User: The target is a polymerase nucleotidyl transferase domain-containing protein from Chloroflexota.

Target sequence: MLSTKDARIARKVKRRLLAVTPVQRLVVYGSRARGDATKYSDLDLYIELPNDVDLPLRKKIREIAWEVSLDSGIVISTLVGGERLKGQPILKAIKKEGIAV

Starting minibinder: MSEKERELERAMVEAARELIAILRSIPHAALGARMIAAYVNQYFAEGGLGVLDEVDNLIELVQFIERHFGVEELRETRERLRRRLEAM

Predicted structure:
Amino acid sequence: MLSTKDARIARKVKRRLLAVTPVQRLVVYGSRARGDATKYSDLDLYIELPNDVDLPLRKKIREIAWEVSLDSGIVISTLVGGERLKGQPILKAIKKEGIAV
Amino acid sequence: MSEKERELERAMVEAARELIAILRSIPHAALGARMIAAYVNQYFAEGGLGVLDEVDNLIELVQFIERHFGVEELRETRERLRRRLEAM
């Protein structure tokens, strides 16, 4: 289950992203989605976008994550969907345990 | 991936390990160490492609950490990695 604090942080990232690009879905996965996280666990976010991501947008997404990490004290890790992730084991985990926000 | 790109990838990983160790020795900057570790993990989770762009962006992350935490101890490692990138 996703804590109220973690959900709020994830929604802050989504809100910041929506200010710069359309976002189809933002999904929390990993230990915070599974419910076995510690306070030191990353907040793992999988981001689905409607279009291919160019380098400037990828950098902007990372900067948003860095800024929110500093604000929250929790490291935000982002993974943008797309061709690079095809066949990667992480997609199976996201499908199984992900929580959309 | 070329041999030069593979060498750059190794240099990035080695630099990240050095940066993490330095930041862990600075109590108020420990979050920065975790941010660098997450960055490298993200690189490999995405399949390890685009190493030139990813090293450039890691250097930006290091500068972001330096500014936020007011630390200068990362400069030598960052400059060494930048020189490796520029030699490509």

Reply: All structures and outcomes here come from computation, so they describe predictions rather than measured binding.

User: The first mutation is Q42T, in the binder's second helix, where Q42 hydrogen-bonds to the backbone of target T78. What happens?

Reply: Q42T is a better predicted binder and becomes the baseline. T42 only grazes target S77, T78 and L79, while binder L31 gains contact with target V75. The shorter side chain may let the helix settle more comfortably.

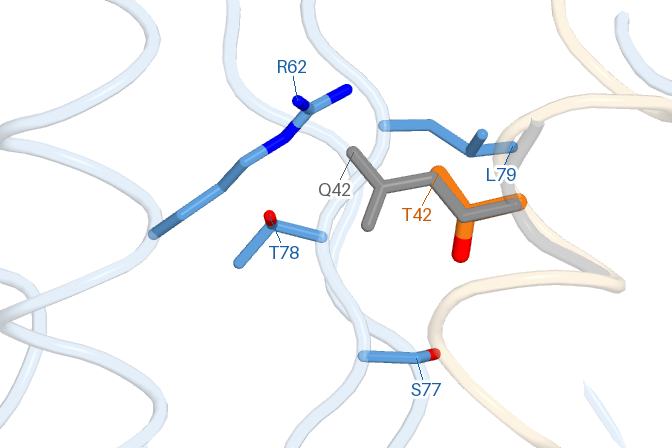
Q42T near target R62, S77, T78 and L79, with the old side chain gray, the new one orange and target residues blue. These views use one predicted model apiece and draw its polar contacts as dashes; some don't hold up in repeat predictions, and the text doesn't count them.

User: What about G47N? This binder loop glycine just brushes target Q88.

Reply: It scores below the baseline and is dropped. N47 finds no lasting partner, and binder R34 loses a salt bridge to target D42. Perhaps the loop needs glycine's flexibility.

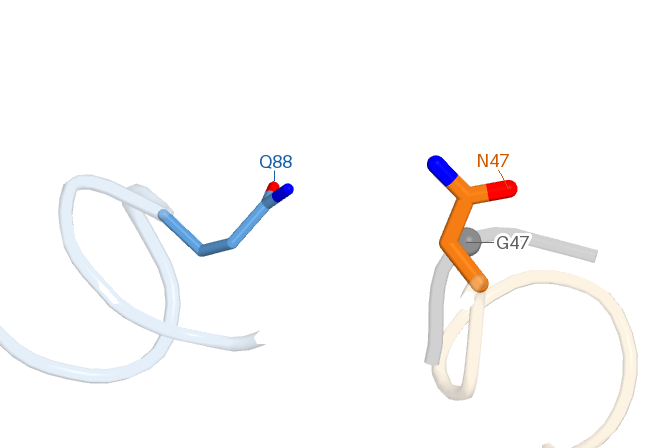
G47N with target Q88.

User: L61, in the binder's third helix, rests against target W66. How does L61Q fare?

Reply: It is predicted to be harmless, but with no gain, L61 stays. Glutamine still lies against W66 and adds a hydrogen bond to it, which may offset the loss of a hydrophobic side chain.

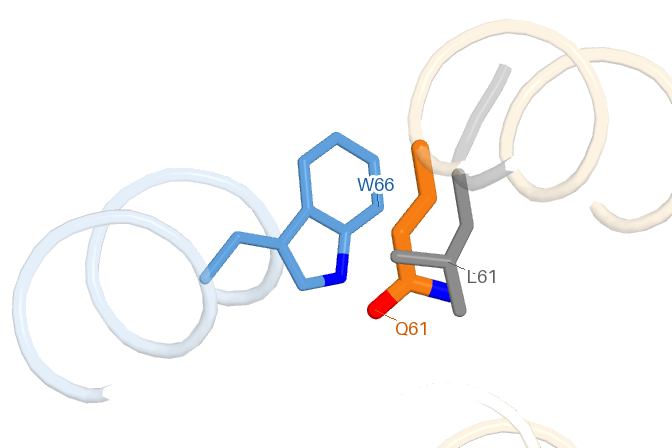
L61Q with target W66.

User: Next is L31F, in the second helix. The leucine touches target L70, G73 and V75.

Reply: This is expected to be a much weaker binder, so leucine stays. F31 keeps those neighbors and reaches target S69 and I74, but binder M35 loses target V75 and binder Y39 loses target R62. The bulky ring probably pushes its helix out of position.

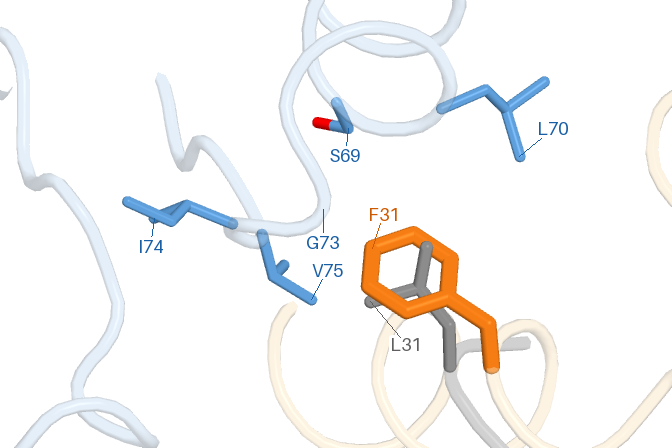
L31F with target S69, L70, G73, I74 and V75.

User: In the third helix, E60 forms a salt bridge with target K59 and sits near the like-charged target E63. What does E60V do?

Reply: It scores level with the baseline and is not kept. V60 only skims target E63 and W66. Either the salt bridge contributes little, or relief from repulsion balances its loss.

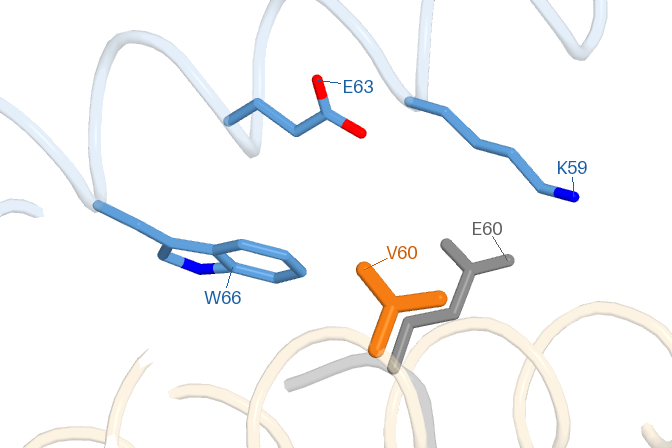
E60V with target K59, E63 and W66.

User: And H68N, further along that helix, where histidine leans on target L70?

Reply: The mutation is predicted to be helpful and joins Q42T in the baseline. N68 still touches L70. Binder E46 gains a hydrogen bond to the backbone of target V80, but other contacts disappear, so the cause is unclear.

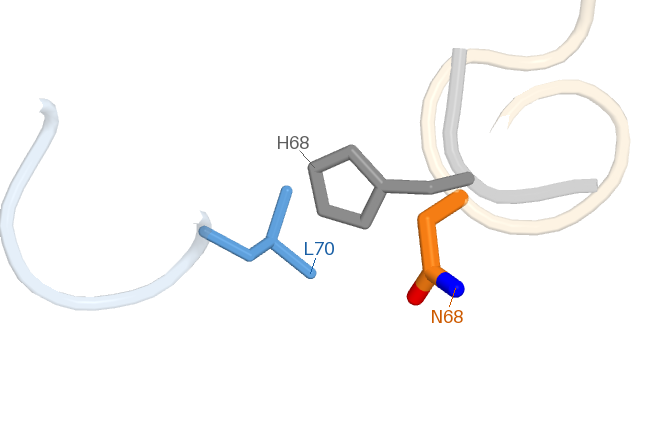
H68N with target L70.

User: Back in the binder's loop, G48 makes only glancing contact with target R84. What comes of G48Q?

Reply: It scores far below the baseline and is discarded. Q48 is no more engaged with R84, and binder N57 loses its hydrogen bond to target R62. As at position 47, the loop may need a backbone shape that glycine adopts most easily.

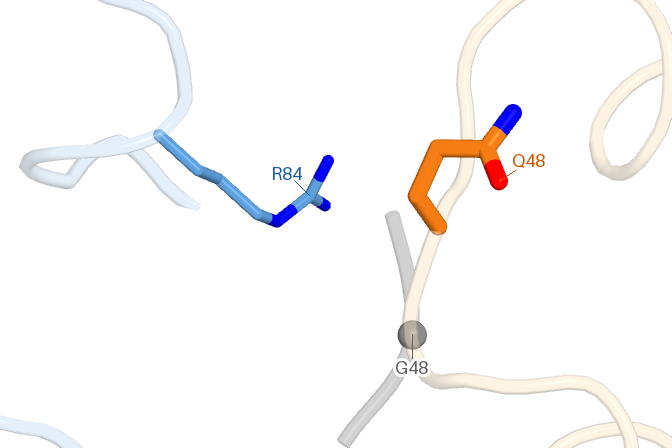
G48Q with target R84.

User: E54K reverses a charge in the third helix, where E54 pairs with target R62. What is the result?

Reply: A far poorer predicted binder, so E54 remains. K54 has no stable target contact. Binder E60 takes up a salt bridge with R62, apparently without compensating. A positive charge likely suits this basic part of the target badly.

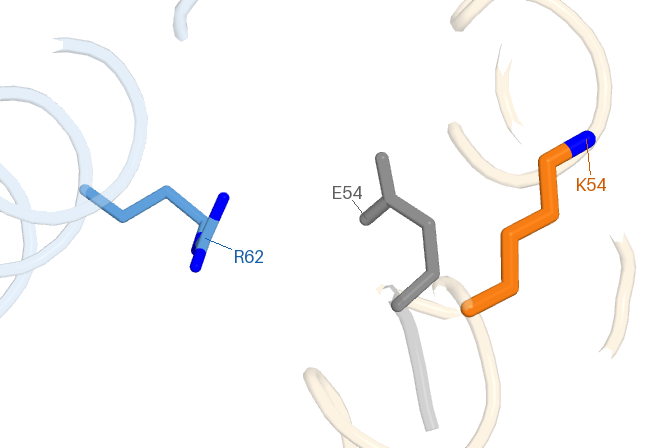
E54K with target R62.

User: How about E60A, replacing the glutamate that pairs with target K59?

Reply: The prediction is essentially unchanged, and the baseline stands. A60 sits against target W66. Together with the valine result, this suggests the salt bridge is dispensable.

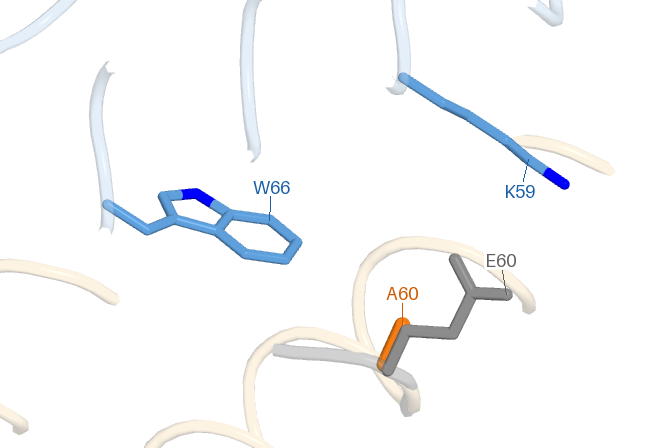
E60A with target K59 and W66.

User: M35, in the second helix, nestles against target W66, S69 and V75. What does M35Q change?

Reply: It is predicted to be very harmful and is set aside. Q35 hardly reaches those residues. Although similar in length to methionine, glutamine has a polar amide that probably fits poorly on this largely hydrophobic patch.

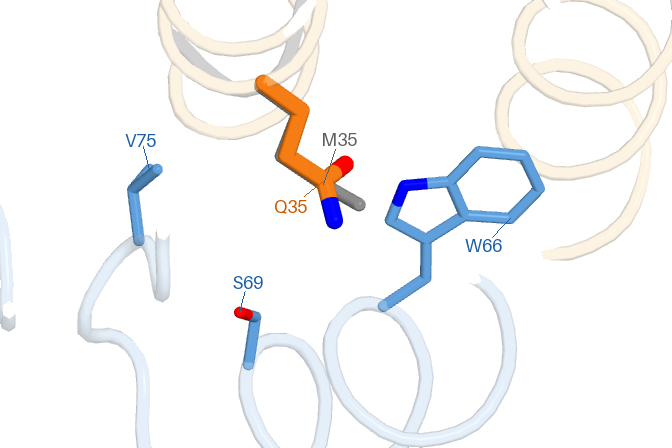
M35Q with target W66, S69 and V75.

User: Now N68S. The binder's asparagine lies against target L70.

Reply: The two score about the same, and N68 is retained. Serine also touches L70, so a small polar residue seems sufficient here.

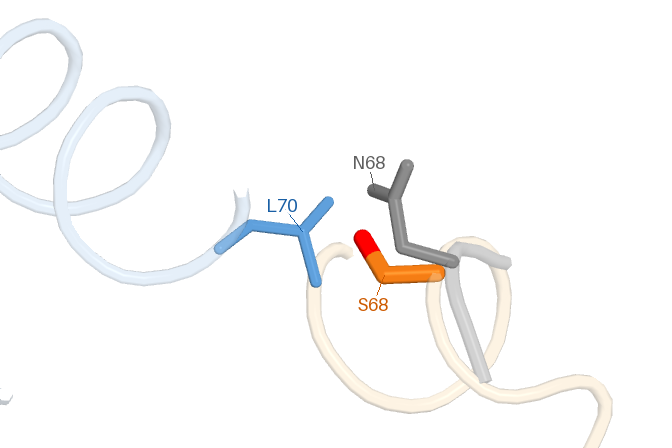
N68S with target L70.

User: In the third helix, N57 contacts target K59 and hydrogen-bonds to target R62. What follows from N57D?

Reply: The design is expected to be a much weaker binder, and N57 stays. D57 forms salt bridges with target R58, K59 and R62, while binder E46 loses its hydrogen bond to the backbone of target V80. The new pairings do not explain the drop. Possibly, burying another charge near binder E46 and E54 costs more than it returns.

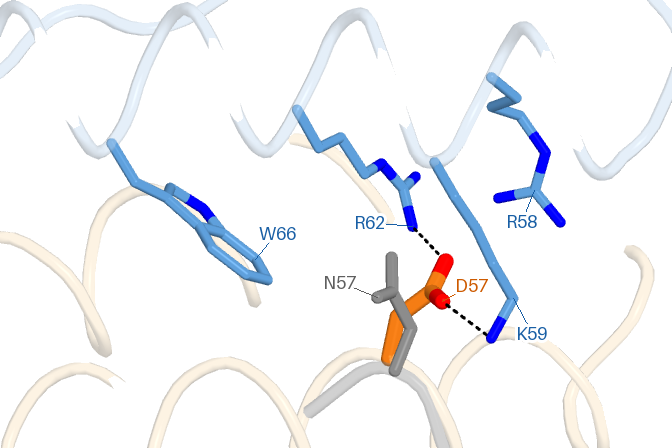
N57D with target R58, K59, R62 and W66.

User: F69Y adds a hydroxyl to a third-helix ring that presses on target L70. How does it compare?

Reply: It scores well below the baseline and is not adopted. Y69 still meets L70, so the contacts offer no explanation. The hydroxyl may be unwelcome in nonpolar surroundings.

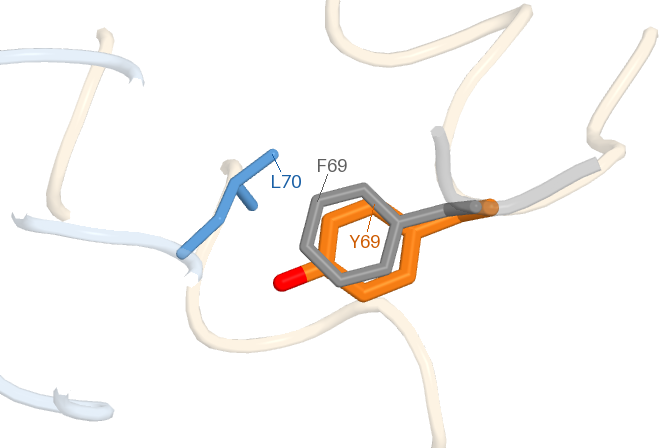
F69Y with target L70.

User: F64, in the same helix, covers target W66, E67 and L70. What about F64A?

Reply: It is predicted to be harmless, though the baseline keeps F64. A64 has no persistent target contact, but binder M35 now reaches L70, which may partly compensate. A residue can touch a broad surface without being essential.

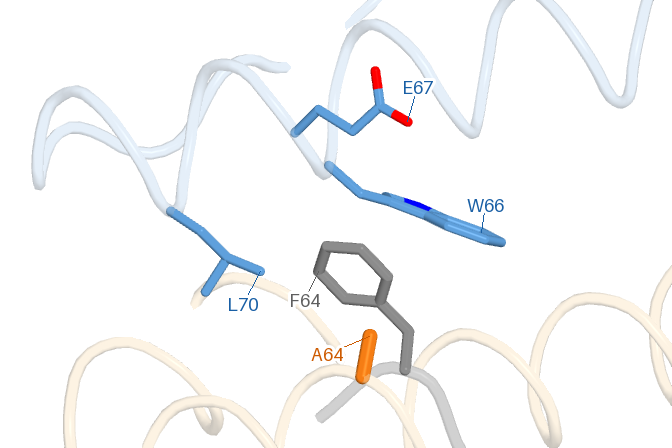
F64A with target W66, E67 and L70.

User: What if E60K replaces the binder's salt-bridge partner for target K59?

Reply: It scores on a par with the baseline, which stays as it is. K60 puts a like charge near K59, while binder E54 gains a salt bridge to target R84. With valine, alanine and lysine all tolerated, position 60 appears to matter little.

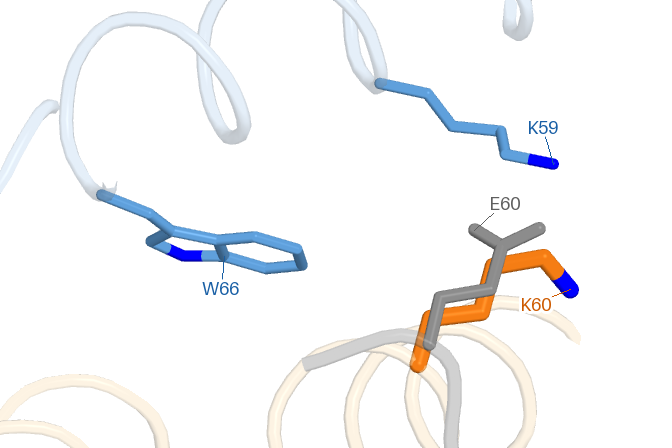
E60K with target K59 and W66.

User: E46, in the second helix, forms salt bridges with target R58 and R62, touches target L79, and makes backbone-involving hydrogen bonds with target V80 and R84. How does E46K do?

Reply: It is a poorer predicted binder, so glutamate is kept. K46 lies against target L79 and L85 but loses the salt bridges and hydrogen bonds. The arginines likely favor an acidic partner here.

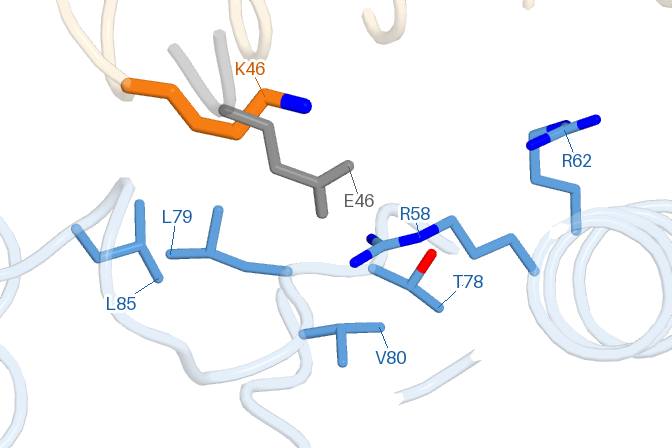
E46K with target R58, R62, T78, L79, V80 and L85.

User: And F69H, at the binder phenylalanine that rests on target L70?

Reply: The mutation is predicted to be strongly harmful, and F69 remains. H69 scarcely touches L70, and binder E46 loses its hydrogen bond to the backbone of target V80. Both histidine and tyrosine add polarity, suggesting that this site needs a nonpolar side chain.

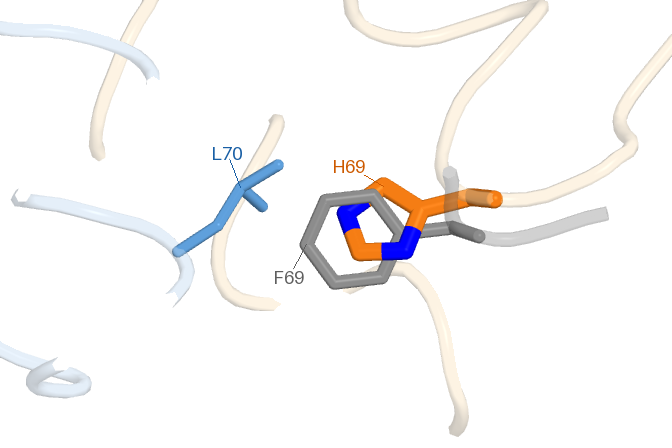
F69H with target L70.

User: Which design comes out best overall?

Reply: The one carrying Q42T and H68N. It scores far above the starting design, and its interface is predicted with confidence.

Final sequence: MSEKERELERAMVEAARELIAILRSIPHAALGARMIAAYVNTYFAEGGLGVLDEVDNLIELVQFIERNFGVEELRETRERLRRRLEAM

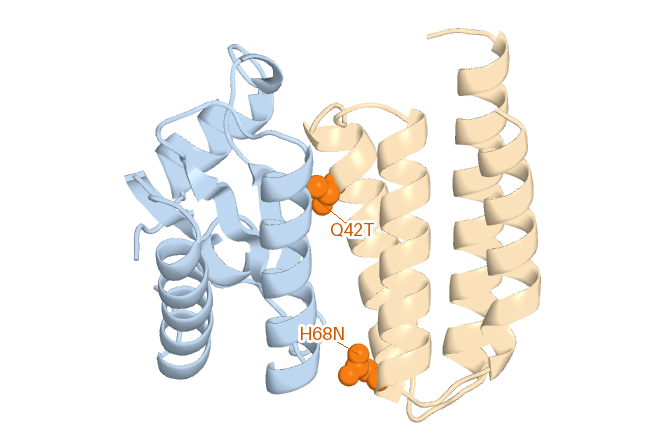
The whole final complex, with the target pale blue, the binder pale orange and the side chains that differ from the start as orange spheres.

User: What does this target want from a binder?

Reply: The predictions favor well-fitted hydrophobic side chains over target W66, L70, G73 and V75. On the binder, that means L31, M35 and F69, avoiding extra bulk at 31 and added polarity at 35 or 69.

Facing target R58 and R62, they favor acidic binder residues at 46 and 54, alongside a neutral N57. Lysine at 46 or 54 is predicted to weaken binding, as is aspartate at 57 despite its salt bridges. The binder's loop glycines, G47 and G48, are best preserved.

Compact polar residues are favored at binder positions 42 and 68: threonine at 42, which hydrogen-bonds to target S77 in the final model, and asparagine or serine at 68. Binder positions 60, 61 and 64 tolerate the individual mutations tried, making them the likeliest places to allow variation.